# Mutating a nanobody against a Bifidobacterium GntR protein

Target sequence: MKFSVSDDSDKPKYEQLKTQIRSAVYSGELTEGQALPSLRRLAAELGVSVLTVARAYDELADEGIVRNEQGRGTFVALRSGEVLRRRLLTKTRENLEEACAAAQRADISMQELEQMLAEIYADIEQQRLG

Starting nanobody sequence: EVQLVESGGGVVQPGGSLRLSCAASGSGFRIKIVYWYRQAAGIERELIATILSGGGTDYVDSVKGRFTISRDNSENTMYLQMNSLRAEDTGLYYCAALALVDGESRQYWGQGTLVTVSS

The target was a GntR-family helix-turn-helix regulatory protein from Bifidobacterium, possibly a single domain of it. Residues are numbered sequentially along each chain, without an antibody numbering scheme.

The helical part of the target site mixed nonpolar L39, V50, L51 and A54 with charged R40, R55, D58 and E59. Beside it lay strands and a loop that included N68, E69, Q70 and G73. Both chains had an aspartate at position 58, distinguished here as target D58 and binder D58. All structures and binding effects were model predictions, and experiments might show something different.

## G55→W

The first candidate placed tryptophan at binder G55, a CDR2 residue that only grazed target Q70 and G71. It scored below the starting design, which was retained. The model could not place the mutant reliably on the target, perhaps because this part of CDR2 needed the small size or backbone freedom of glycine.

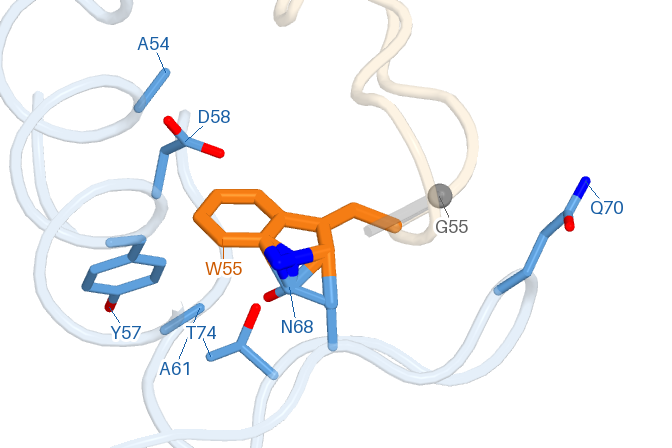
Binder G55→W, with the old residue in gray, the new side chain in orange and target residues, including N68, Q70 and T74, in blue. Each close-up shows one of several predicted models, with close polar atoms joined by dashes; the text counts only contacts that most of the models share.

## D58→M

Binder D58, in CDR2, lay against target L39 and R40 and formed a salt bridge with the arginine. With methionine there, predicted binding was weaker, so the aspartate stayed. The bound arrangement became uncertain, plausibly because a neutral side chain could not replace the charge pair.

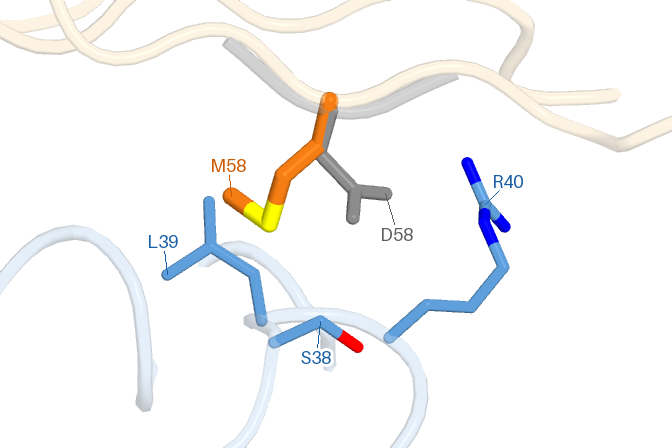
Binder D58→M laid onto the earlier design's pose, beside target S38, L39 and R40.

## Y35→F

Binder Y35, in CDR1, rested against target L51, and mutation to phenylalanine removed only its hydroxyl. This candidate was far superior by the score and became the best design so far. The ring still met L51, suggesting that the gain came from removing a polar group that was costly to bury beside a leucine.

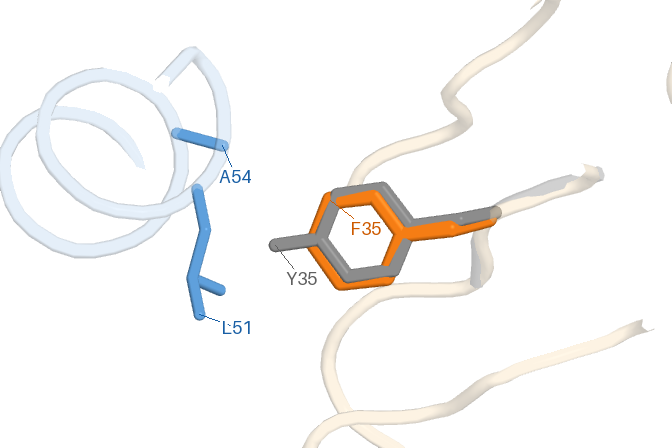
Binder Y35→F with target L51 and A54.

## F35→V

The new binder F35, in contact with target L51, was next changed to valine. The mutation was predicted to weaken binding greatly and was discarded. Valine still touched L51, and binder Q107 now did too, but the short, beta-branched side chain probably filled the space less well than the ring.

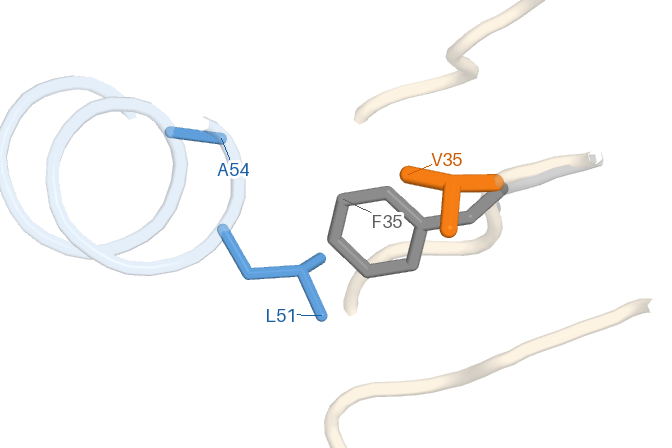
Binder F35→V with target L51 and A54.

## L98→I

In CDR3, binder L98 leaned on target R55. Its isomer isoleucine scored below the best design so far, and leucine was kept. I98 lost the R55 contact and only brushed target L51. Moving the branch toward the backbone may have spoiled the fit against the arginine's hydrocarbon stem.

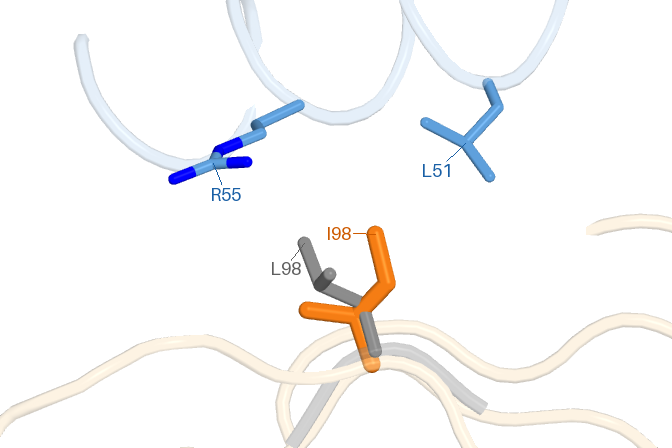
Binder L98→I near target L51 and R55.

## D58→Y

Tyrosine replaced binder D58, which touched target L39 and paired with target R40. By the model, this candidate was much less likely to bind, and it was dropped. No dependable placement emerged. Although an aromatic ring can stack against arginine, it apparently could not stand in for the negative charge here.

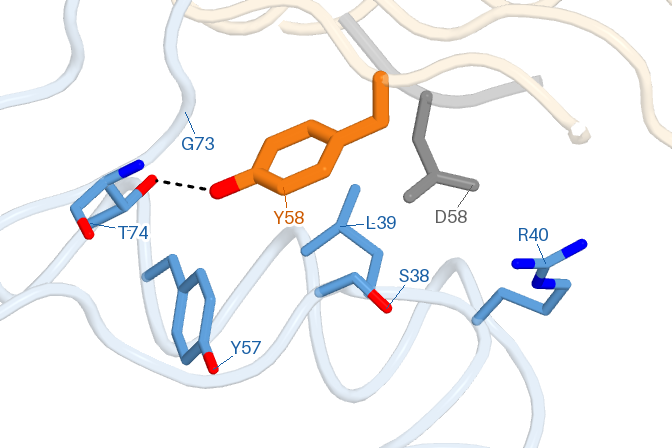
Binder D58→Y among target residues including L39, R40 and Y57.

## G56→L

Binder G56, in CDR2, made only glancing contact with target N68, E69 and Q70. Mutation to leucine was predicted to strengthen binding, and L56 joined F35 in the best design so far.

The leucine settled against target N68 and G73. Binder L52 shifted from target A54 to target D58, while binder T50 lost contact with target L39. The added side chain probably buried enough surface along the strands to outweigh those losses.

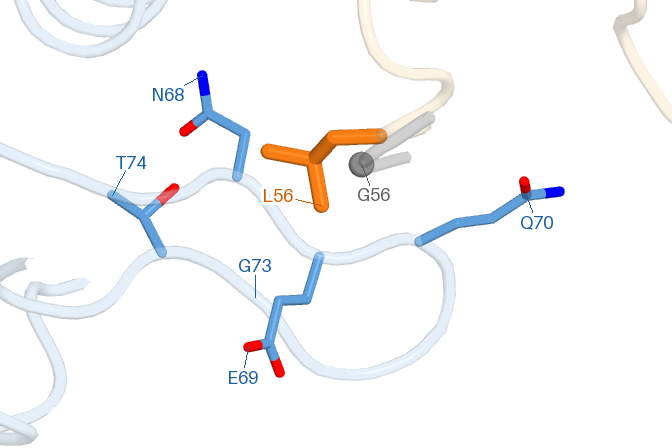
Binder G56→L with target N68, E69, Q70, G73 and T74.

## D58→I

Binder D58, still touching target L39 and salt-bridged to target R40, was changed to isoleucine. The candidate was far inferior by the score and was set aside. Its position on the target was uncertain, as with methionine and tyrosine, which again pointed to a need for the carboxylate.

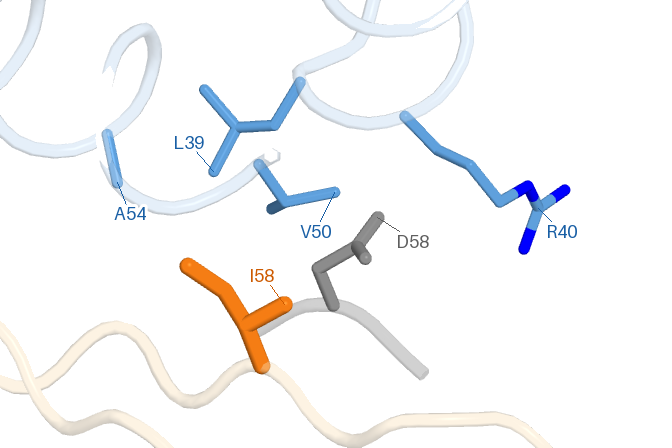
Binder D58→I with target L39, R40, V50 and A54.

## L52→D

Aspartate was introduced at binder L52, a CDR2 residue lying against target D58 and N68. Predicted binding was much weaker, so leucine remained. The model gave no trustworthy complex. A likely explanation was that the mutation both removed nonpolar surface and brought a negative charge close to target D58.

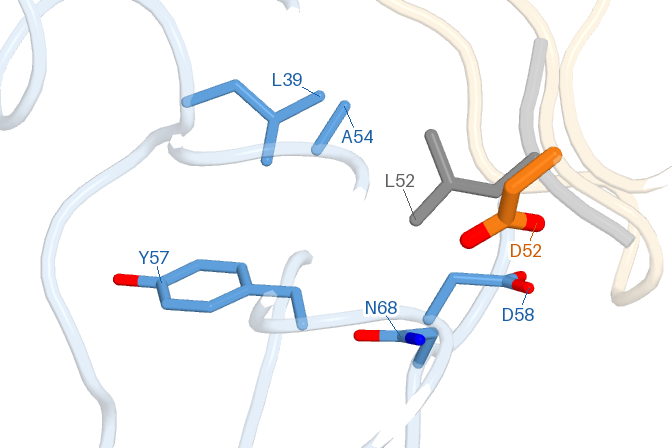
Binder L52→D superimposed on the earlier design's pose, near target A54, Y57, D58 and N68.

## G55→F

Binder G55, now just skimming target Q70, became phenylalanine. This candidate scored far below the best design so far and was not carried forward.

The ring contacted target N68, E69 and Q70, and binder K32 gained contact with target D58. However, binder S53 lost its hydrogen bonds to target D58, including the backbone one, and bonded to N68 instead. The extra contact seemed to come at the price of a disturbed CDR2.

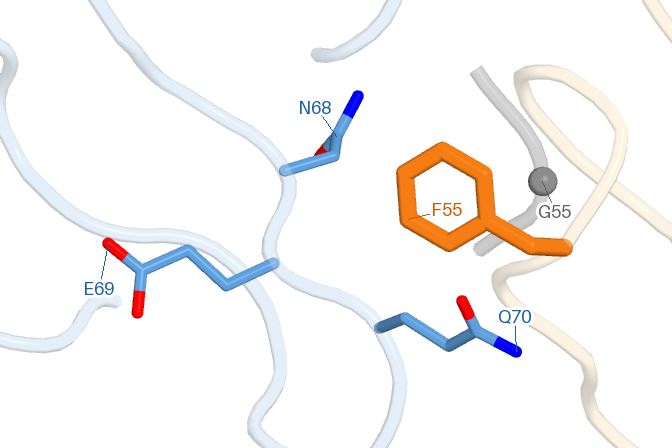
Binder G55→F beside target N68, E69 and Q70.

## F35→N

Asparagine took the place of binder F35, whose ring lay on target L51. The model judged this candidate less likely to bind, and phenylalanine stayed. N35 hardly reached L51, although binder I33 gained contact with it. A small polar amide was presumably a poor partner for leucine.

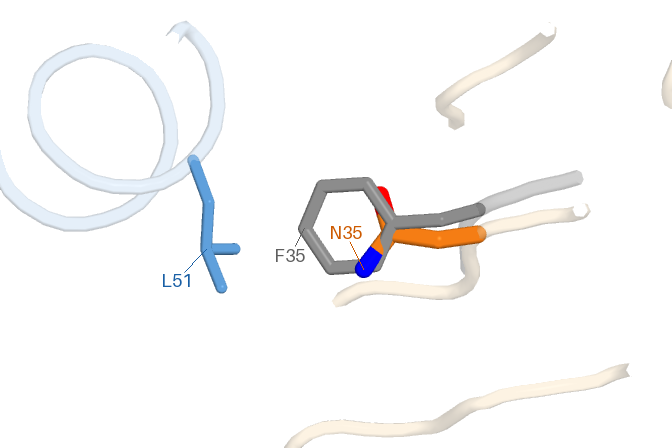
Binder F35→N with target L51.

## G55→T

Binder G55, with its faint contact to target Q70, was mutated to threonine. Predicted binding became much weaker, and glycine was retained. T55 pressed against Q70, but binder S53 lost its backbone hydrogen bond to target D58. Even a modest side chain thus appeared to unsettle the loop.

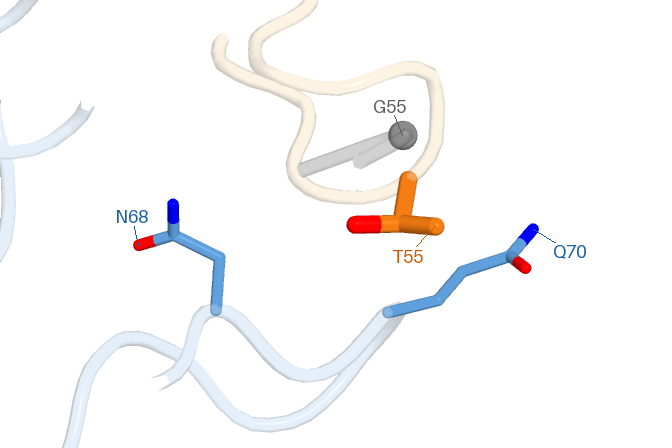
Binder G55→T near target N68 and Q70.

## F35→L

Leucine replaced the ring of binder F35 opposite target L51. The candidate scored above the best design so far and took its place, carrying L35 and L56.

L35 kept the L51 contact, while binder I33 gained contact with L51 and binder L52 regained target A54. Leucine may have let its neighbors fit more closely: it is less bulky than the aromatic residues, longer than valine and, unlike asparagine, nonpolar.

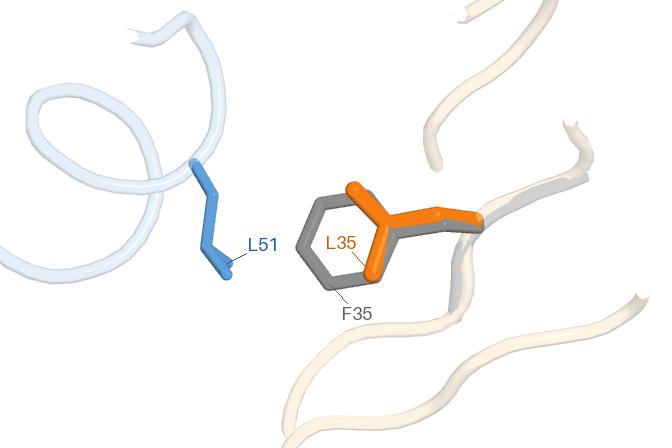
Binder F35→L with target L51.

## I33→L

Binder I33, in CDR1, spanned target L51, A54, R55 and D58 along one helix. A leucine there was inferior by the score and was not kept. L33 held the other contacts but lost L51, and binder L52 moved from target A54 to target N68. With hydrophobicity nearly unchanged, side-chain shape was the likely cause.

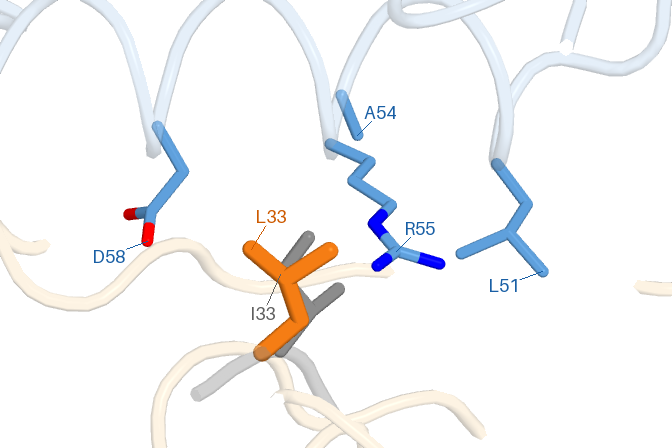
Binder I33→L with target L51, A54, R55 and D58.

## I33→R

Arginine was then substituted for binder I33, facing the same target L51, A54, R55 and D58. This mutation was predicted to weaken binding sharply, so isoleucine stayed. The complex could not be modelled with confidence. Target D58 offered an opposite charge, but crowding and repulsion from target R55 may have mattered more.

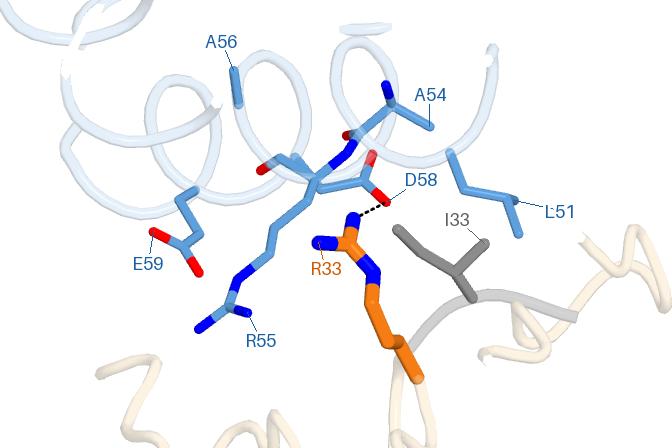
Binder I33→R among target residues including L51, R55, D58 and E59.

## G55→Y

Tyrosine was placed at binder G55, which scarcely met target Q70. The candidate was far inferior by the score and was rejected. Y55 made fuller contact with Q70 and nothing was lost elsewhere, so the contacts did not explain the result. A backbone shape that favored glycine would fit all the substitutions at this position.

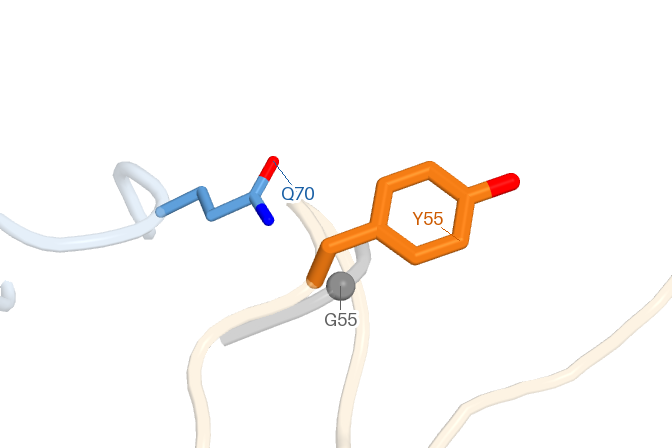
Binder G55→Y beside target Q70.

## I33→T

Binder I33, lying across target L51, A54, R55 and D58, was changed to threonine, which is also beta-branched but smaller and polar. By the model, binding was much less likely, and the mutation was dropped.

T33 hydrogen-bonded to target D58, including through the backbone, but lost the broad packing of isoleucine. Binder K32 also lost a salt bridge with target D58. These losses apparently outweighed both the hydrogen bonds and new contacts from binder L52 to target N68 and binder L98 to target L51.

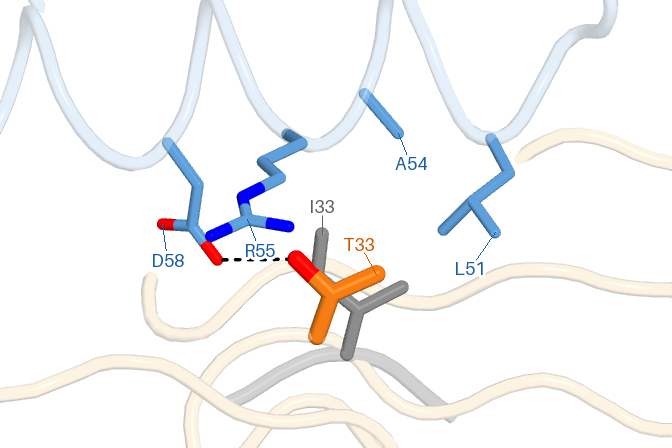
Binder I33→T with target L51, A54, R55 and D58.

## Q107→I

Binder Q107, in CDR3, lightly touched target L51 and was mutated to isoleucine. Predicted binding was essentially unchanged, and the best design so far kept its glutamine. I107 sat more fully against L51, but that may have added little because binder I33 and L35 already covered it.

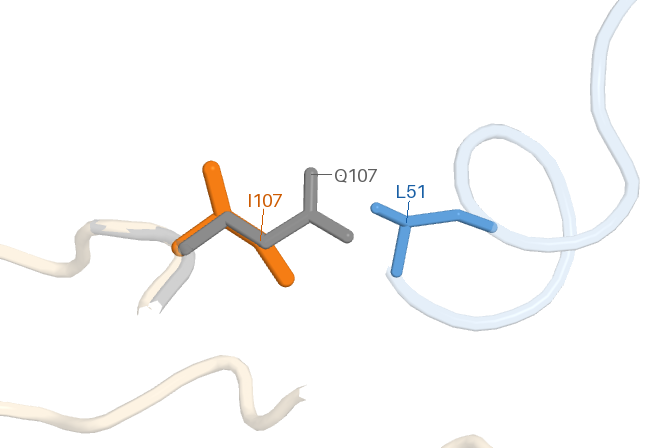
Binder Q107→I with target L51.

## The resulting design

The best design overall carried Y35→L, reached by way of phenylalanine, and G56→L. It scored far above the starting nanobody, and its interface was predicted with confidence.

Final sequence: EVQLVESGGGVVQPGGSLRLSCAASGSGFRIKIVLWYRQAAGIERELIATILSGGLTDYVDSVKGRFTISRDNSENTMYLQMNSLRAEDTGLYYCAALALVDGESRQYWGQGTLVTVSS

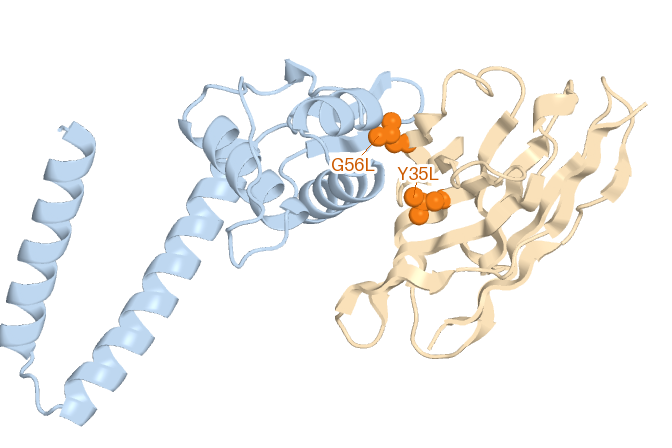
The whole final complex, with the target in pale blue, the binder in pale orange and the side chains that differ from the start as orange spheres.

## What the predictions favored

Against the target helix bearing L51, A54 and R55, the predictions favored closely fitted aliphatic side chains: isoleucine at binder position 33 and leucine at 35, 52 and 98. Shape mattered, since even exchanging isomers at 33 or 98 weakened predicted binding. Leucine at binder position 56 extended the interface to target N68 and G73.

Polar contacts flanked this core. Binder D58 paired with target R40, and binder S53 hydrogen-bonded to target D58. In the final model, binder K32 also formed salt bridges with target D58 and D62, binder Y59 made a backbone hydrogen bond with target R40, and binder L47 added a nonpolar contact with target V50. Binder K32, L47, S53 and Y59 were never mutated, so their roles were inferred from the modelled structures alone.

The predictions disfavored hydrophobic replacements for binder D58, polar or charged residues at binder positions 33, 35 and 52, and a short valine at 35. They also disfavored every side chain tried in place of binder G55, even those that added contact with the target.